The target is a TrkA C-terminal domain-containing protein from Halobacteria: MLSLAAVNGRMLASIVLEEEILSPGTQLKLVRTTALGAVGTSLADADIRNRTGCTVVAAERDGKVVTNPEASFVVEADDELVVAGTDENISRFQRQFVS

The starting design is a helical minibinder of 93 residues: PSIRDLIRIAKQIIRAAKNDPNYEEIKRLARKLYDAVRETEEIDSEILREALIQTAESIMKEAEKLKKDPDDDDHRMQIIDLAAYAIILARSN

Backbone model:
Amino acid sequence: MLSLAAVNGRMLASIVLEEEILSPGTQLKLVRTTALGAVGTSLADADIRNRTGCTVVAAERDGKVVTNPEASFVVEADDELVVAGTDENISRFQRQFVS
Amino acid sequence: PSIRDLIRIAKQIIRAAKNDPNYEEIKRLARKLYDAVRETEEIDSEILREALIQTAESIMKEAEKLKKDPDDDDHRMQIIDLAAYAIILARSN
């Protein structure tokens, strides 16, 4: 993972779904990560799914979890996002949104 | 209900959403997950329990969006990824 050690992202876990959702043999992973490149933008404006293929499933702020945040949710510097995707999706997310 | 029961329900949600999604089935399963999370004594962390409750509620909300806009595949994909998140949360207990 090219930039994982250089950022505060953490691997939560990986899941291999028996009925492969994206493609045969593709592993779905969830990563908790900062998103400093998105600070000050809403999830709608960041357009994470179209840009990276990742889904934002949760945000953590001040020790609290906001699951499935609304498109109007504005990312703040201390937020950690939980994103779901393939290794390639997560790599694209990290390059675009994790400094 | 056991942690295994939570995981089983979440896997059922993924299967229900995958190919020919049935929003009524997804809602019923998400309500079942919600109830199971509230009833189980096997969750040690209230932060984890709250995250699982919110996840089940979010799946129900996305199923309502799927009902209203069945042509928007984003709702189906969001449901699948939220159910996968529930599996990860349950396993992290």

The site lies mostly on the target's strands. Binder helix 4 covers a hydrophobic patch including target Ile15, Leu30 and Val57, and reaches target Arg49. Helix 3 meets a polar stretch around target Thr67 and Asn68, while helix 1 touches the target loop bearing Ile21. All structures and binding outcomes here are computer predictions, not measurements. Each mutant carries swaps in the parent, meaning the best binder so far.

Should K18H with E62Q be considered a downgrade from the starting design? Yes, it is predicted to bind worse. Binder Lys18 hydrogen-bonds to the backbone of target Glu20 and rests on Ile21, whereas histidine lies against target Leu22. Binder Gln62 preserves the bond to target Asn68, but binder Gln78 loses its bonds to target Arg49 and Val56. Either swap could be responsible.

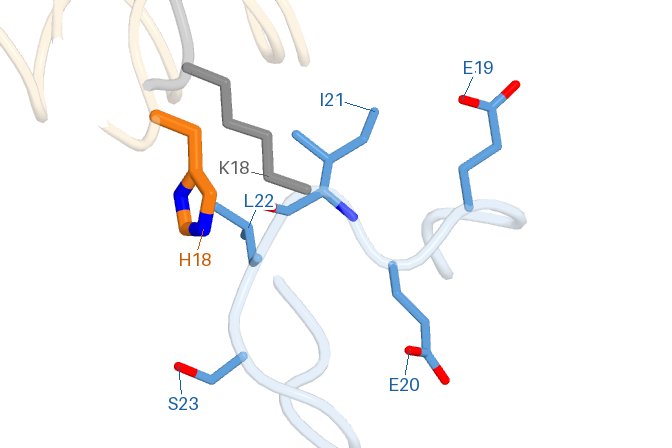
K18H beside target Glu20, Ile21 and Leu22, with the old side chain gray, the new one orange and target residues blue. Here and below, any dashes link polar atoms that lie close in one sampled model; the description keeps to bonds found in a majority of the models.

Is M77I with I87V better than the parent, worse, or the same? Far worse in predicted binding, with no reliable placement on the target. In the parent, binder Met77 only grazes target Arg49, and binder Ile87 has no lasting partner, so contacts explain little. One possibility is that helix 4 suffers, since both replacements favor helices less than the originals.

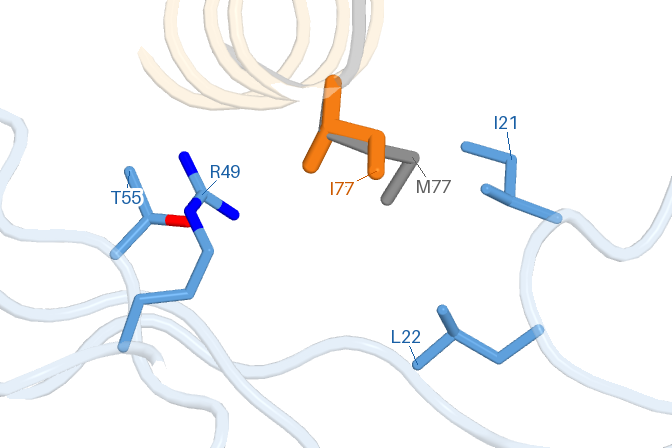
M77I laid onto the parent's pose, near target Ile21, Arg49 and Thr55.

What do K18R, Q54E, I80V and R91Q together do to predicted binding? The effect is strongly negative, and no convincing complex forms. Binder Gln54 had hydrogen-bonded to the backbone of target Val65 and Thr67, where a charged glutamate may fit poorly. Binder Lys18 had held the target loop, while binder Ile80 and Arg91 made only glancing contact. No single swap can be blamed.

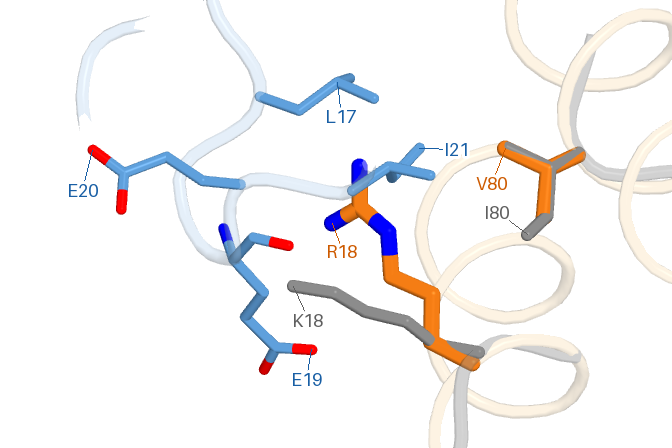
K18R and I80V laid onto the parent's pose, near target Leu17, Glu20 and Ile21.

Is D74E with Q78A a step down from the parent? Yes, modelled binding is weaker. Binder Glu74 still touches target Arg49 but lacks aspartate's salt bridge, despite having the same charge. Binder Ala78 gives up glutamine's hydrogen bonds to target Arg49, Asn68 and the Val56 backbone, and is probably too small to offer packing in exchange.

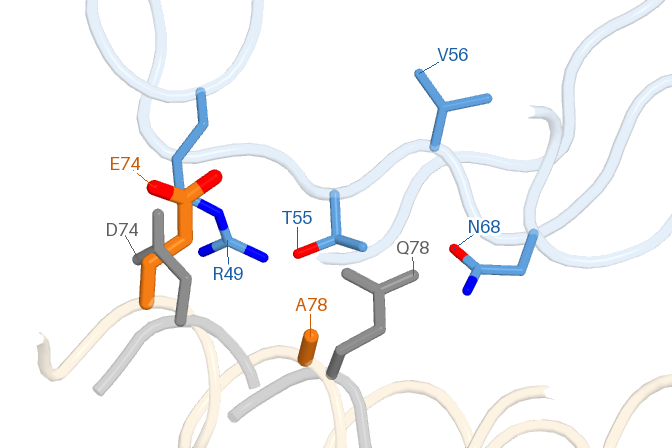
Q78A and D74E with target Arg49, Val56 and Asn68.

Does Q54S with K61V come out better, worse, or the same? Better in predicted binding, and this mutant becomes the parent. Binder Ser54 rests on target Thr67 without glutamine's hydrogen bonds, and binder Val61 drops lysine's salt bridge to target Glu70. Those losses do not explain a gain. Perhaps the long polar side chains cost more to immobilize and strip of water than their bonds repay.

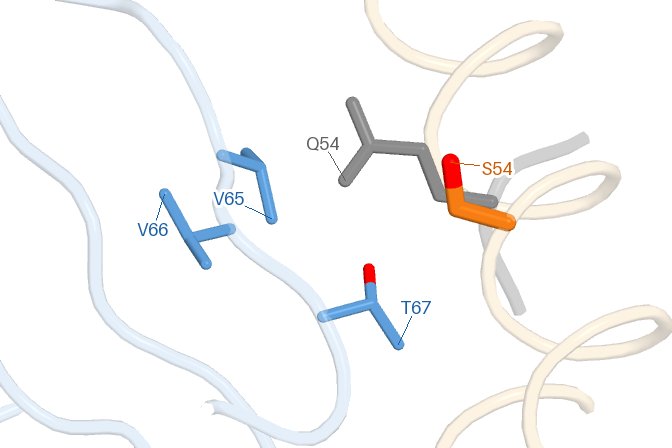
Q54S with target Val65, Val66 and Thr67.

What is the expected effect of I47F with I88S on binding? Positive, and both swaps carry forward. Binder Ile47 had no regular partner, whereas phenylalanine reaches target Val65. Binder Ser88 keeps isoleucine's contact with target Ile15 but loses Leu30. The added hydrophobic contact is a plausible source of the gain, though neither swap is tested alone.

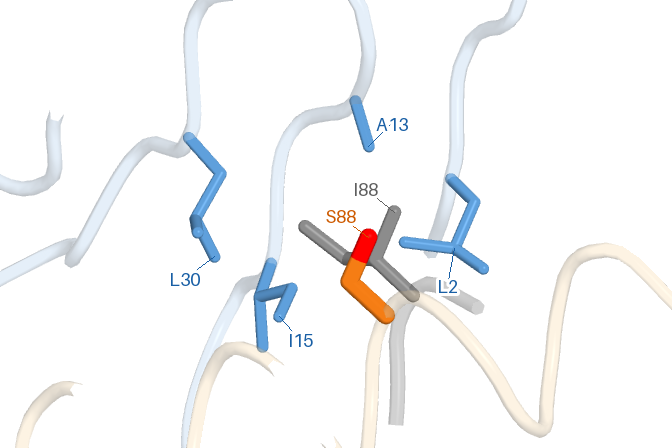
I88S with target Ala13, Ile15 and Leu30.

Should K18R with R91Q count as a downgrade? No, it is predicted to be a sideways move, and the parent stays. Binder Arg18 reproduces lysine's contacts with target Ile21 and Leu22, adding a bond to the Glu20 backbone. Binder position 91 remains peripheral. This suggests that Q54E or I80V drove the earlier loss involving these swaps, although the parent has since changed.

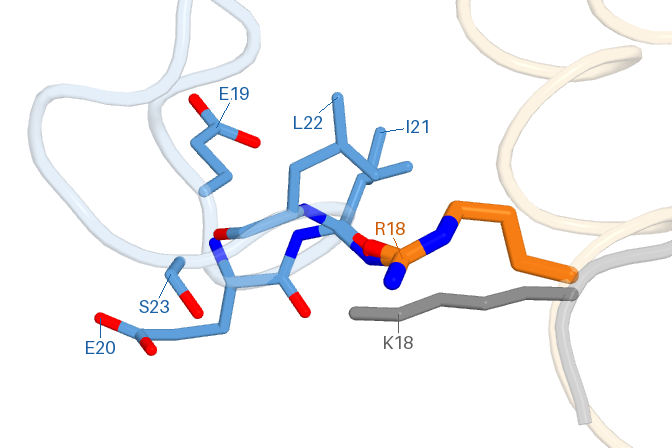
K18R with target Glu20, Ile21 and Leu22.

Is L82F with I87L better, worse, or level with the parent? Much worse in modelled binding. Binder Leu82 sits against target Val57 and Asn68. Phenylalanine also reaches target Thr55, but the binder moves, and its Glu62 and Gln78 lose their bonds to target Asn68 as its Ser58 gains one. Binder Leu87 loses isoleucine's contact with target Ile15. The ring may be too bulky for this spot.

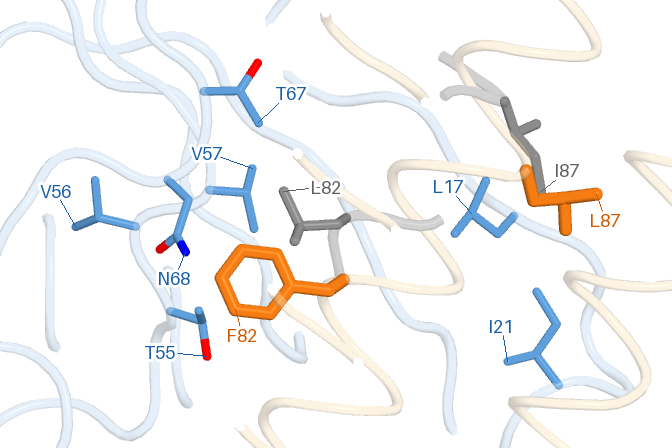
L82F and I87L with target Thr55, Val57 and Asn68.

What effect does D81H with R91Y have on predicted binding? A neutral one, so neither swap is kept. Like aspartate, binder His81 hydrogen-bonds to target Thr55 and lies against target Ala84, and it also reaches target Leu28. Binder Tyr91 finds no stable partner where arginine had only brushed the surface. A negative charge at binder position 81 appears unnecessary.

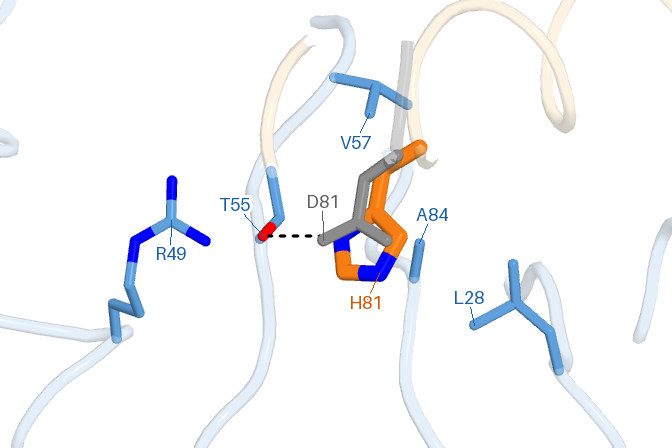
D81H with target Leu28, Thr55 and Ala84.

Would F47N with S58P be a downgrade? Yes, a large one by prediction. Binder Asn47 loses the ring's contact with target Val65. Binder Pro58 touches target Asn68 as serine did, but proline cannot donate a backbone hydrogen bond and may distort helix 3. In keeping with that, binder Glu62 loses its bond to target Asn68, and binder Gln78 its bond to target Val56.

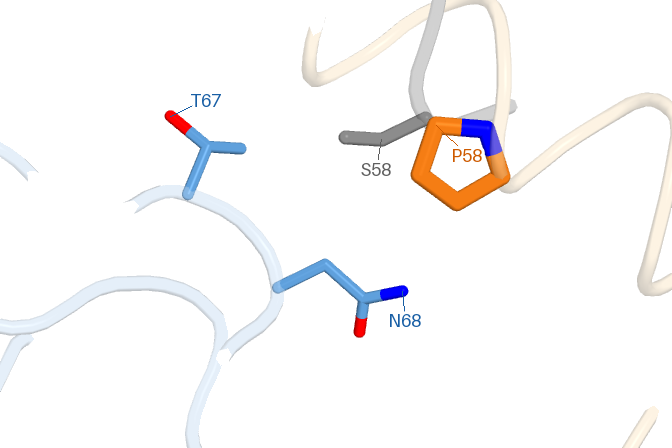
S58P with target Thr67 and Asn68.

Do K11D, S54A, Q78L and Y85L leave binding better, worse, or unchanged? Far worse as computed, with no dependable bound arrangement. Binder Tyr85 had spanned target Leu30, Val57, Ala58 and Val82, which leucine probably cannot match. Binder Lys11 had paired with target Glu18, which aspartate would tend to repel. The other swaps remove polar groups facing target Thr67 and Asn68, so several causes are plausible.

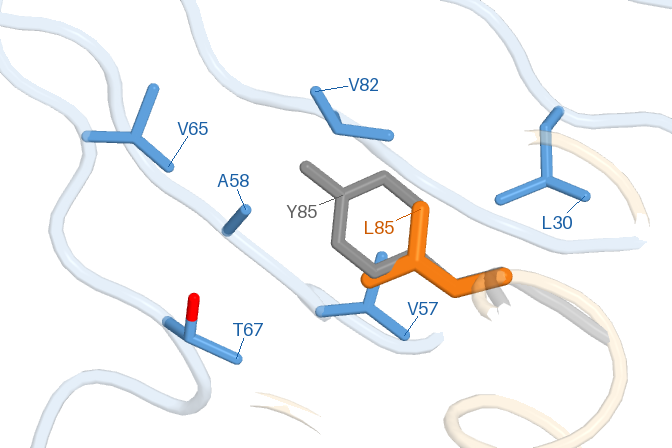
Y85L laid onto the parent's pose, with target Leu30, Val57, Ala58 and Val82.

How do K11M, T55K, D74E and A84S affect expected binding? Very negatively, and the binder cannot be placed with confidence. The swaps alter two salt-bridging residues, binder Lys11 opposite target Glu18 and binder Asp74 opposite target Arg49. They also enlarge binder Thr55, which had skimmed target Thr67, and add a hydroxyl to binder Ala84 beside the hydrophobic patch. Their effects cannot be separated.

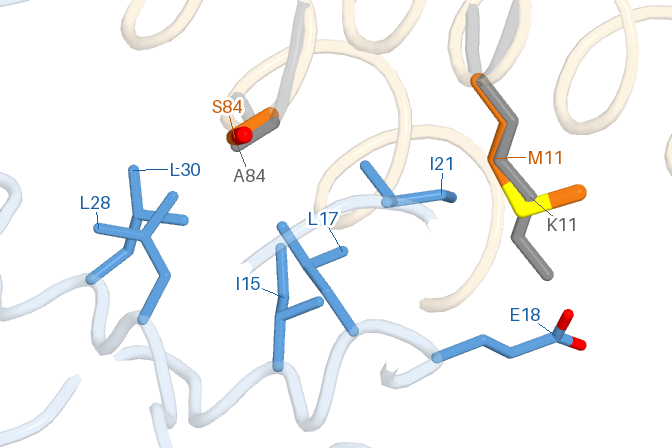
A84S and K11M laid onto the parent's pose, with target Ile15, Glu18, Ile21 and Leu30.

Is K18L with S88T a step backward? Yes, predicted binding falls sharply. Binder Leu18 leaves lysine's partners, target Ile21 and Leu22, for target Leu12, and the binder changes position. Binder Thr88 meets target Leu30 where serine met target Ile15. The new hydrophobic contacts seem to belong to a less favorable fit.

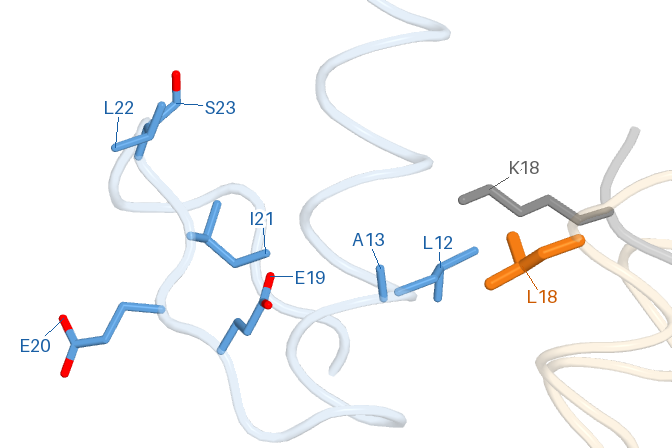
K18L with target Leu12, Ile21 and Leu22.

Is K18M with D74L better, worse, or no different? Much worse in predicted binding. The binder shifts, and its Met18 merely brushes target Ala13 and Ser14 instead of holding the loop. Binder Leu74 touches target Arg49 but cannot form aspartate's salt bridge. Releasing both attachments at once may let the binder slide.

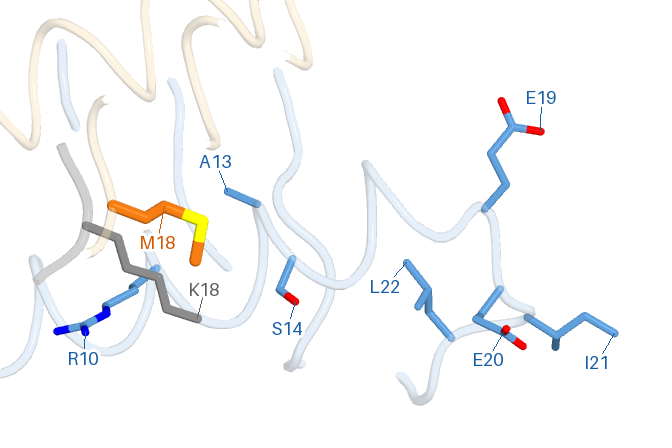
K18M with target Ala13, Ser14, Ile21 and Leu22.

What is the modelled effect on binding of K18V, T55S, D81G and A84M? Positive, making this mutant the parent. Binder Met84 lies across target Ile15, Leu28, Lys29 and Leu30, a surface alanine scarcely reached. Binder Gly81 surrenders aspartate's bond to target Thr55, perhaps making room for the methionine a turn away. Binder Val18 keeps only the packing against target Ile21, and binder position 55 stays marginal.

The binder also resettles, bringing its Phe47 against target Gly63 and Lys64 and letting its Ser54 backbone bond to target Thr67. Fuller coverage of the hydrophobic patch is a likely contributor, but the credit belongs to the set.

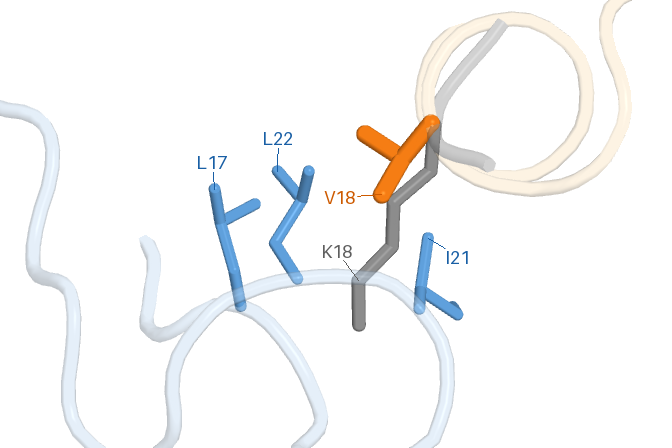
K18V with target Leu17, Ile21 and Leu22, the old binder laid onto the new pose.

Should V61K with Q78M be called a downgrade? No, predicted binding is about level, and the parent stands. Binder Lys61, like valine, has no persistent contact. Binder Met78 trades glutamine's hydrogen bonds for packing against target Thr55, Val57 and Asn68. Those bonds therefore seem replaceable when a long side chain fills the space.

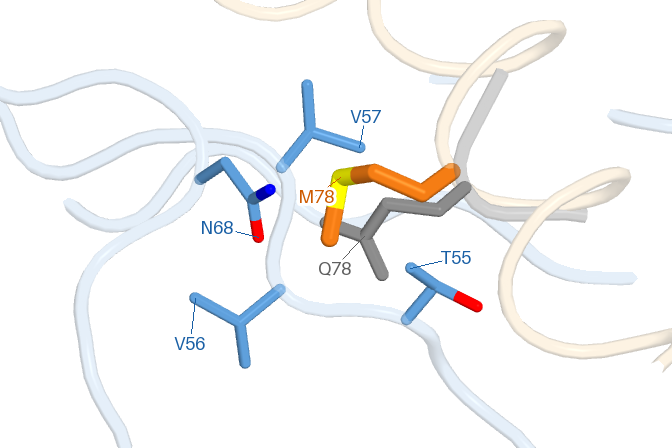
Q78M with target Thr55, Val56, Val57 and Asn68.

Are V18N, N19T, F47Y and S58H together better, worse, or the same? About the same in computed binding, so none is adopted. Binder Asn18 keeps target Ile21 and adds Leu17, while binder Thr19 just grazes that loop. Binder Tyr47 retains target Gly63 and Val65 but loses Lys64. Binder His58 hydrogen-bonds to target Asn68 in place of Thr67. Small gains and losses appear to cancel.

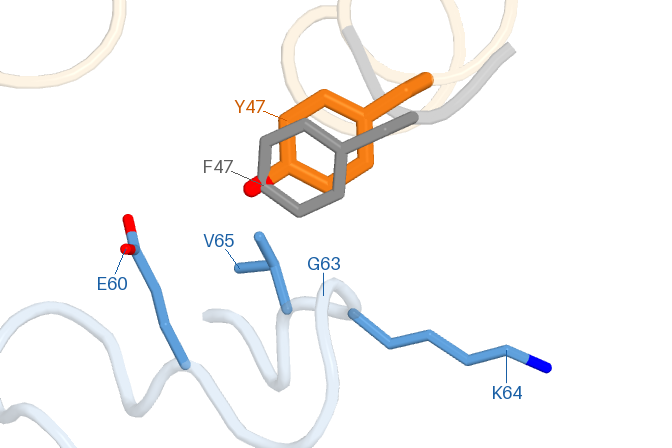
F47Y with target Gly63, Lys64 and Val65.

The best design carries K18V, I47F, Q54S, T55S, K61V, D81G, A84M and I88S, and is predicted to bind far better than the start, with a confidently modelled interface: PSIRDLIRIAKQIIRAAVNDPNYEEIKRLARKLYDAVRETEEIDSEFLREALISSAESIMVEAEKLKKDPDDDDHRMQIIGLAMYAISLARSN

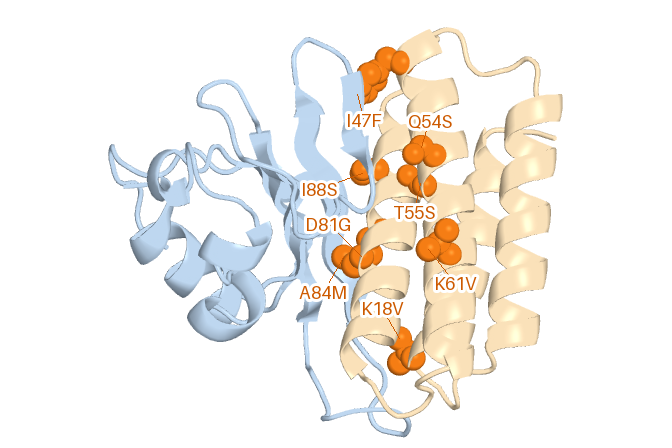
The final complex, with the target pale blue, the binder pale orange and side chains that differ from the start as orange spheres.

The predictions favor a binder whose helix 4 covers the target's hydrophobic strands. Binder Tyr85 spans target Leu30, Val57 and their neighbors and hydrogen-bonds to target Glu60. Beside it belong a long, flexible hydrophobic residue such as Met84 and a medium-sized one such as Leu82. They also favor binder Asp74 opposite target Arg49, and glutamine or methionine at binder position 78. On helix 3, the preferred arrangement is an aromatic ring at 47 against target Val65, with binder Ser54, Ser58 and Glu62 hydrogen-bonding to target Thr67 and Asn68. Binder position 18 accepts varied chemistry in mutants that keep it on target Ile21.

The predictions argue against proline within helix 3 and, elsewhere in the binder, a ring at 82, a smaller residue at 85, alanine at 78, or replacing Lys11 or Asp74. Every mutant combines swaps, so each of these preferences remains an inference.